Recognition of ketosteroid isomerase by an antibody Fv

The surface covered by this antibody fragment centred on the end of a helix in bacterial ketosteroid isomerase and the short loop that follows it. Nonpolar side chains from neighbouring helices and a stretch of strand lay alongside. All structures and outcomes described here were computed, and remain plausible but untested predictions.

Target sequence: MTDATDVVRAHYGRMASGDVPGALATLSPDVEWVEAAGFPYAGTYHGPEAVVENVFARIGAEWDGFKVVPDVIVGDGDVVAALGWYSGTYKATGKAFEARYVHWFTVTGGRISRFEQVTDTSVIAAALS

Starting Fv: VH: EVKLQESGGGLVQPGGSMKLSCVASGFTSDDYYLSWVRQSPEKGLEWVAEIQSKQYGYATHYAESVKGKFIISRDDSKSRLYLQMNSLRAEDTGIYYCVLRELGFVGKKYWGQGTSVTVSS VL: DIQLTQSPAFMAASPGEKVTITCSVSSSSLGISMHWYQQKSETSPKPWIYGASNLYSGVPVRFSGSGSGTSYSLTISSMEAEDAATYYCQQNNLGSWTFGGGTKLEIK

The predicted pose of the binder on its target:
Amino acid sequence: MTDATDVVRAHYGRMASGDVPGALATLSPDVEWVEAAGFPYAGTYHGPEAVVENVFARIGAEWDGFKVVPDVIVGDGDVVAALGWYSGTYKATGKAFEARYVHWFTVTGGRISRFEQVTDTSVIAAALS
Amino acid sequence: EVKLQESGGGLVQPGGSMKLSCVASGFTSDDYYLSWVRQSPEKGLEWVAEIQSKQYGYATHYAESVKGKFIISRDDSKSRLYLQMNSLRAEDTGIYYCVLRELGFVGKKYWGQGTSVTVSS
Amino acid sequence: DIQLTQSPAFMAASPGEKVTITCSVSSSSLGISMHWYQQKSETSPKPWIYGASNLYSGVPVRFSGSGSGTSYSLTISSMEAEDAATYYCQQNNLGSWTFGGGTKLEIK
């Protein structure tokens, strides 16, 4: 069995390299992806296509230097929690931000089946205007 | 200012080996990915290999054309990237660029000036 | 195997002309990362456009990018002498990078 933390590390590493197709390959076809209320892309998205369209593509287009950098990744069975930092500059305002996040993952059958974001949404909202 | 400088190129016979080096300067941390890209008149730009940063376990990836022949490595204490090239063939001839990519969705890329490798009998 | 086909391989344009360079992808991938580079003689490629349509900092606003799926283009609204260069498209897919064959653009 692939260790659940290895799947999550691969997801982060592929995103950090700009290999979005490779990162999406770590997601199950029926992944549930939850962006926090108050985040610019808030919502619950189902499947990799919705995640790209509603989250990844918008981040790539709207921000300069947007980073998702994990610090600590811990797992217990199929559950993984990652503590890390967001940072970036919103193109429309030129304002930078840095916010702590926790990502909560469930890994099923060697693929991420659920993602939930917890972050300081007030910090990122301040960069938008 | 960010600078990358390659070295170690030159003329080598088919079947030979060569080690390329790249020194990165002007960075305050080692949080970046490193790659080799080569360019020849016949094949244009061709990605060769990537090595990820420490927090991603220094994971490596290779183009199929060089897998098993080339070894990418890095030494963060010296800010150096290496490419060990073995069993060289004429098709490996070209200019080899060191490419640094900052982490992130886009990530700024920095290219060196290149070092020339000629594989000829 | 993803292949990128650029068209035309060579073109020349007069100052002020509109220029369009295309890049065709052999098959579409979800989450495609399409990029463009400018390369001048005796220099390394410079990142120019990312995510099909987004300009890197310092790129003149006369440049634009567009496209989706299997068809992408780089457009210069009004050619200037400094725009003479070779332009490459590039995609990241499943751990590897693929480059187009390049389009050499000259000033008339």
């Amino acid at each position: 069995m692939t260790d659940a933390t290895d799947v999550v590390r691969a997801h982060y590493g592929r995103m950090a390299s700009g290999d979005v197709p490779g990162a999406l390959a770590t997601l199950s076809p029926d992944v549930e992806w939850v962006e926090a209320a108050g985040f610019p892309y808030a919502g619950t998205y189902h499947g990799p296509e919705a995640v790209v369209e509603n989250v990844f593509a918008r981040i790539g287009a709207e921000w300069d230097g947007f980073k998702v950098v994990p610090d600590v990744i811990v797992g217990d069975g199929d559950v993984v929690a990652a503590l890390g930092w967001y940072s970036g500059t919103y193109k429309a305002t030129g304002k930078a931000f840095e916010a702590r996040y926790v990502h909560w993952f469930t890994v099923t059958g060697g693929r991420i089946s659920r993602f939930e974001q917890v972050t300081d949404t007030s910090v990122i909202a301040a960069a938008l205007s | 200012e960010v600078k990358l400088q390659e070295s170690g190129g030159g003329l080598v016979q088919p079947g030979g080996s060569m080690k390329l080096s790249c020194v990165a300067s002007g960075f305050t941390s080692d949080d970046y990915y490193l790659s080799w890209v080569r360019q020849s008149p016949e094949k244009g730009l061709e990605w060769v290999a990537e090595i990820q940063s420490k927090q991603y376990g220094y994971a490596t990836h290779y183009a199929e054309s060089v897998k098993g022949k080339f070894i990418i490595s890095r030494d963060d204490s010296k800010s150096r990237l290496y490419l060990q090239m073995n069993s060289l063939r004429a098709e490996d001839t070209g200019i080899y660029y060191c490419v640094l990519r900052e982490l992130g969705f886009v990530g700024k890329k920095y290219w060196g000036q290149g070092t020339s490798v000629t594989v000829s009998s | 195997d993803i292949q990128l086909t650029q068209s035309p391989a060579f073109m020349a344009a007069s100052p002020g002309e509109k220029v369009t360079i295309t890049c065709s992808v052999s098959s579409s991938s979800l989450g495609i990362s399409m990029h463009w580079y400018q390369q001048k003689s005796e220099t390394s490629p410079k990142p120019w456009i990312y995510g099909a349509s987004n300009l890197y900092s310092g790129v003149p606003v006369r440049f634009s990018g567009s496209g989706s799926g299997t068809s992408y283009s780089l457009t210069i609204s009004s050619m200037e002498a400094e725009d003479a260069a070779t332009y490459y498209c590039q995609q990241n897919n499943l751990g590897s990078w693929t480059f187009g064959g390049g389009t050499k653009l000259e000033i008339k």

Binder residues carry the prefix HC or LC, for heavy or light chain, and are numbered sequentially along each chain, not by an antibody scheme. Residues without a prefix belong to the target. Each mutant was compared with the baseline, the best design up to that point, beginning with the starting Fv.

Next to the baseline, the mutant HC G104Y/F105Y with LC Y50L was predicted to bind far worse. In CDR-H3, HC F105 had rested against M15, F56, I59 and F66 and shared a backbone hydrogen bond with F66. Tyrosine may have brought a hydroxyl into this nonpolar patch, or crowded the loop at HC G104. LC Y50, in the framework, had made no lasting contact. The mutant had no reliable pose, so its contacts could not be read.

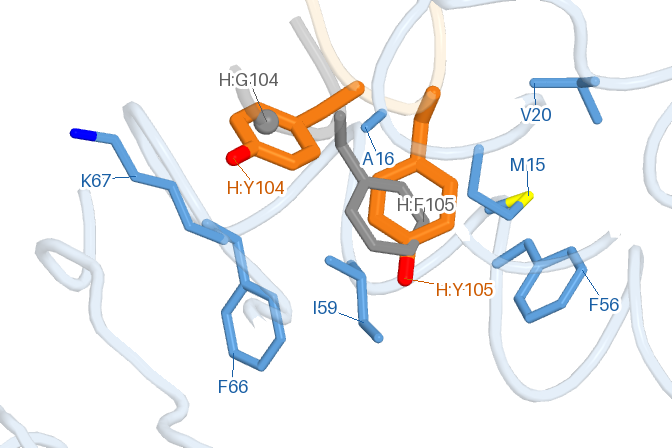
HC F105Y and G104Y near M15, F56, I59 and F66, with old side chains gray, new ones orange and target residues blue. In every panel, a dashed line is a polar contact in that particular model; the text counts only contacts that most of the models share.

What LC S29I/L30K/N54T did to predicted binding was weaken it greatly, leaving no dependable pose. LC L30 in CDR-L1 had lain against L24, P48, E49 and V52, whereas LC S29 only grazed P21 and LC N54 grazed K91. Despite the nearby E49, lysine may have suited this mostly nonpolar surface poorly.

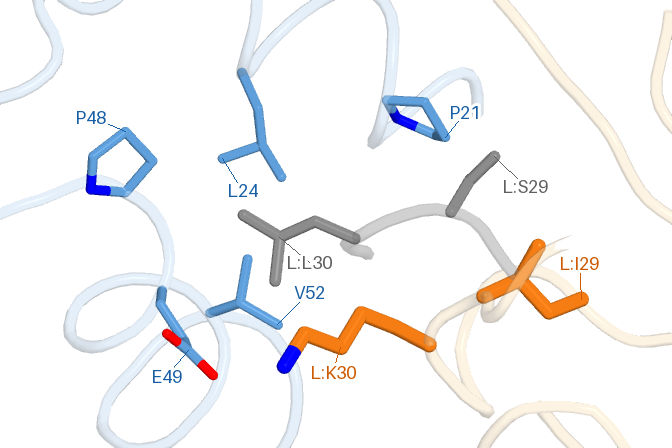
LC L30K and S29I, laid onto the baseline pose, near P21, L24, E49 and V52.

For HC Y56H/L103F/F105H, the computed result was a large loss, again with an uncertain pose. HC Y56 in CDR-H2 had covered Y12, G13, A16 and P70, while HC L103 only brushed A16 and K67. Smaller, more polar histidines at HC 56 and HC 105 could have weakened both aromatic contacts at once.

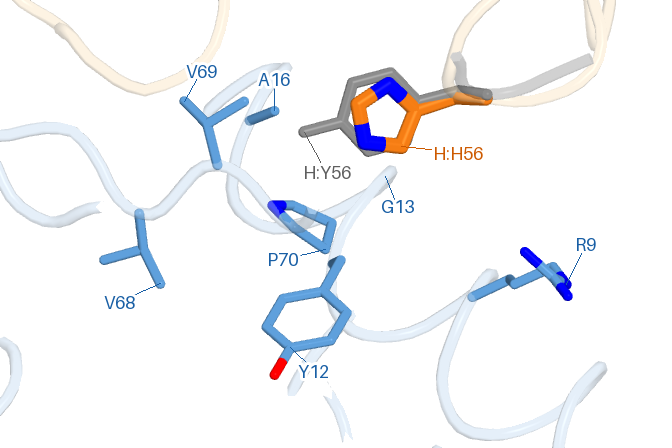
HC Y56H, laid onto the baseline pose, near Y12, G13, A16 and P70.

HC R101S/L103R/G104L made for a much worse binder in the model, with no settled placement. HC R101 in CDR-H3 had hydrogen bonded to the backbone of A16 and S17, where the end of a helix offers free carbonyls. Serine was probably too short to reach them, and the other replacements added charge and bulk close by.

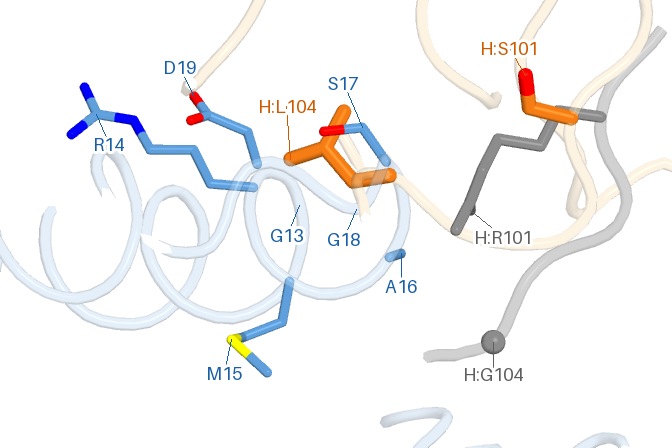
HC G104L and R101S, laid onto the baseline pose, near A16, S17 and G18.

The prediction placed HC R101Y with LC L94F/G95K far below the baseline and gave it no trustworthy pose. LC L94 and LC G95 in CDR-L3 had bonded to D19 through their backbone, and the leucine also touched P21. Replacing the glycine may have distorted the turn that presented this backbone to the aspartate.

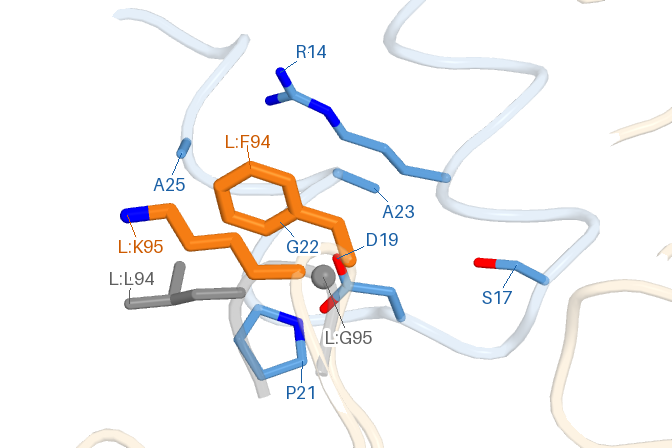
LC L94F and G95K, laid onto the baseline pose, near D19 and P21.

HC E50D/R101Y with LC N93D seemed to diminish predicted affinity sharply, and its pose was unresolved. HC E50 had scarcely reached S17, and LC N93 had leaned on P21. A new carboxylate near D19 could have been repelled, and a rigid tyrosine might not have reproduced the arginine's bonds.

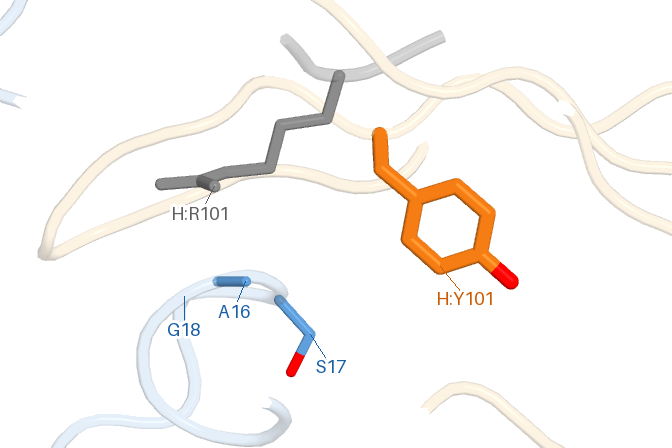
HC R101Y beside A16, S17 and G18.

Compared with the baseline, HC R101Y with LC Y50K/N92K was expected to bind far worse, and could not be placed reliably. LC N92 had hydrogen bonded to the S17 backbone and lain against D19, a close fit that lysine may have been too long to keep. HC R101Y had now failed with different partners, which cast suspicion on it without isolating it.

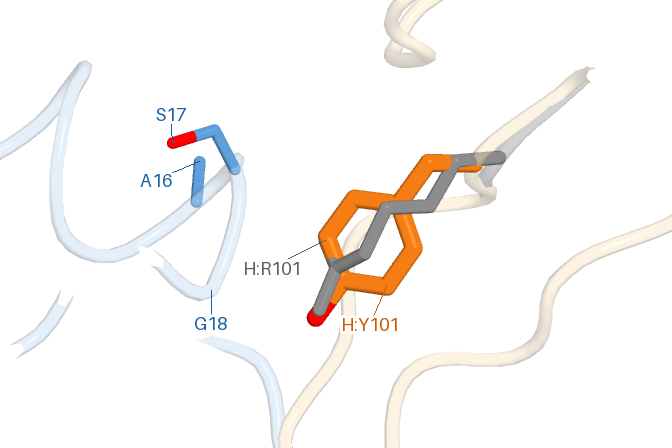
HC R101Y, laid onto the baseline pose, beside A16, S17 and G18.

The modelled effect of HC R101N with LC L30W/N54Y was to weaken binding severely, with no firm pose to inspect. Asparagine can donate hydrogen bonds but may have fallen short of the helix end. Tryptophan may also have been too large for the space LC L30 occupied by L24 and V52.

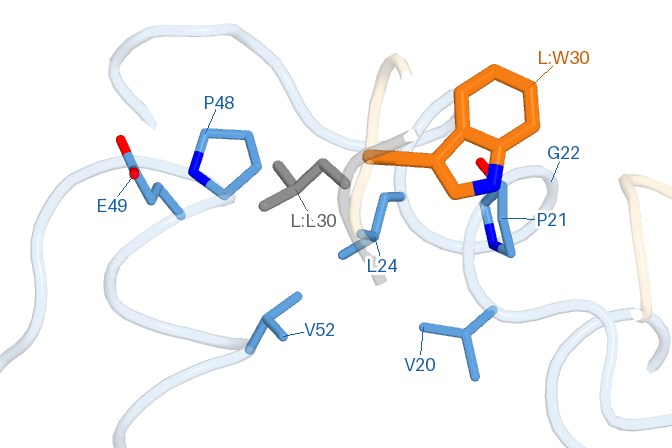
LC L30W, laid onto the baseline pose, near L24, P48, E49 and V52.

For HC Y33S/G104I with LC N54F, the predicted result was a steep loss and an unreliable pose. HC Y33 in CDR-H1 had bonded to the G13 backbone and covered A16 and S17, which serine was unlikely to manage. HC G104 had sat near M15, A16, F66 and K67, perhaps with too little room for a branched side chain.

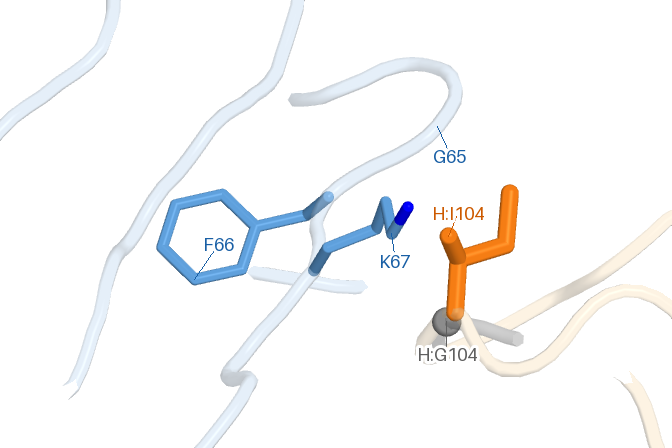
HC G104I near G65, F66 and K67.

HC Q52R/F105I with LC N93Y made for a far poorer binder by prediction, with no credible pose. HC Q52 in CDR-H2 had only skimmed G13, and larger residues there and at LC N93 may have crowded the target. Isoleucine kept HC 105 nonpolar, although its branch near the backbone might have fitted badly.

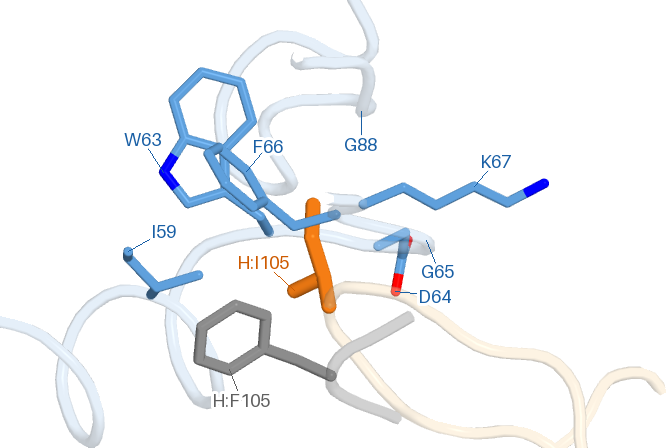
HC F105I, laid onto the baseline pose, near I59, F66 and K67.

The model placed HC Y33N/R101Q with LC L30M above the baseline. HC N33 gave up the tyrosine's bond to G13 and bonded to S17 instead. HC Q101 kept the bond to the S17 backbone but not to A16, and LC M30 still met L24, E49 and V52. Elsewhere, HC Q52 gained a bond to S17, HC L103 settled against A16, and HC G104 formed a backbone bond with G18, while LC N93 left P21. The smaller amides may have let CDR-H3 seat closer to the helix end, though no single replacement could be credited. This mutant became the baseline.

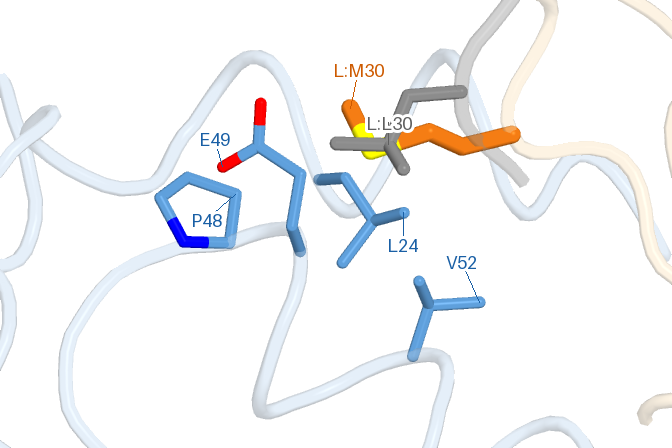
LC L30M near L24, P48, E49 and V52.

HC Y56G/G104S with LC N54A seemed to lower predicted affinity greatly. Glycine at HC 56 lost the tyrosine's cover of Y12, G13, A16 and P70 and its bond to the V68 backbone. HC S104 touched K67 but lacked the glycine's backbone bonds to A16 and G18. LC A54 could not keep the asparagine's bond to K91, and HC N33 and HC Q52 lost theirs to S17. New contacts from HC F105 to G60, LC I32 to F56 and LC Y50 to D64 evidently did not compensate.

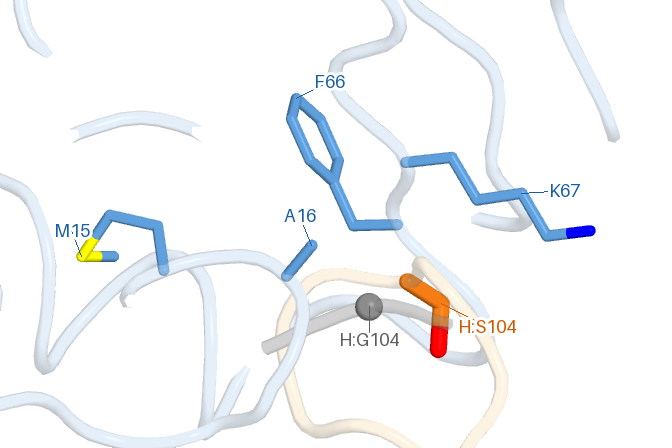
HC G104S near M15, A16, F66 and K67.

Next to the baseline, HC Q52R/V106E with LC N92Y was predicted to bind far worse, and lacked a reliable pose. HC Q52 had been bonding to the G13 backbone and to S17, and LC N92 to the S17 backbone, so bulkier residues probably disturbed both sides of that serine. HC V106 had only a marginal contact with G60.

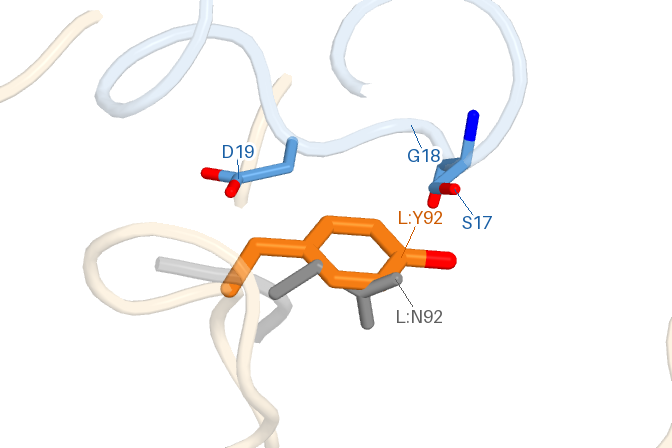
LC N92Y, laid onto the baseline pose, near S17, G18 and D19.

What HC L103E/F105L with LC M30L did to predicted binding was strengthen it. HC E103 lay against A16 as the leucine had. HC L105 kept M15 and I59 but not F56, so an aromatic ring was not essential there. The restored LC L30 met L24 but no longer E49 or V52. HC N33 now simply rested on S17, and both it and HC Q52 lost their bonds to that residue. These mostly reduced contacts did not explain the gain. The mutant became the baseline.

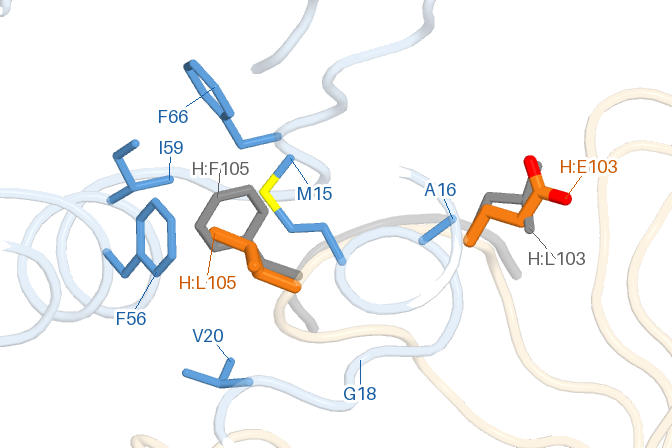
HC F105L and L103E near M15, A16, F56 and I59.

The best design overall thus carried HC Y33N/R101Q/L103E/F105L on the original light chain. It was predicted to bind far better than the starting Fv, with a confidently modelled interface.

Final Fv: VH: EVKLQESGGGLVQPGGSMKLSCVASGFTSDDYNLSWVRQSPEKGLEWVAEIQSKQYGYATHYAESVKGKFIISRDDSKSRLYLQMNSLRAEDTGIYYCVLQEEGLVGKKYWGQGTSVTVSS VL: DIQLTQSPAFMAASPGEKVTITCSVSSSSLGISMHWYQQKSETSPKPWIYGASNLYSGVPVRFSGSGSGTSYSLTISSMEAEDAATYYCQQNNLGSWTFGGGTKLEIK

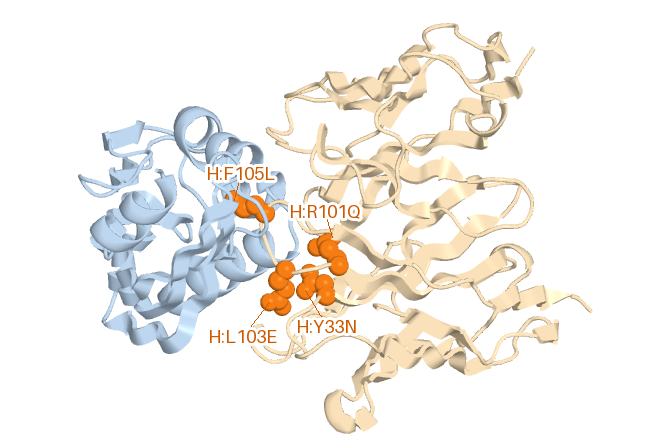
The final complex, with the target pale blue, the binder pale orange and side chains that differ from the start as orange spheres.

The predictions favored a binder that surrounded the target's A16 to D19 segment with compact hydrogen-bonding groups. Amides at HC 101 and LC 92 bonded to the S17 backbone, and HC N33 rested on S17. Glycine at HC 104 paired with the backbone of A16 and G18, and the backbone of LC L94 and LC G95 held D19. Further out, HC Q52, HC Q55 and LC N54 bonded to G13, P70 and K91, respectively.

Around this polar centre, the models favored tyrosine at HC 56 over Y12, G13, A16 and P70, and leucine at HC 105 against M15 and I59. Aliphatic residues also served at LC 30, against L24, and at LC 32, against V20, F56 and A57. Glutamate was accommodated at HC 103. Changes to avoid were any side chain at HC 104, loss of HC Y56, polar rings at HC 105, tyrosine at HC 101, bulky residues at HC 52 or LC 92, and lysine or tryptophan at LC 30. Each of these was tested only alongside other replacements, so its individual cost remained an inference.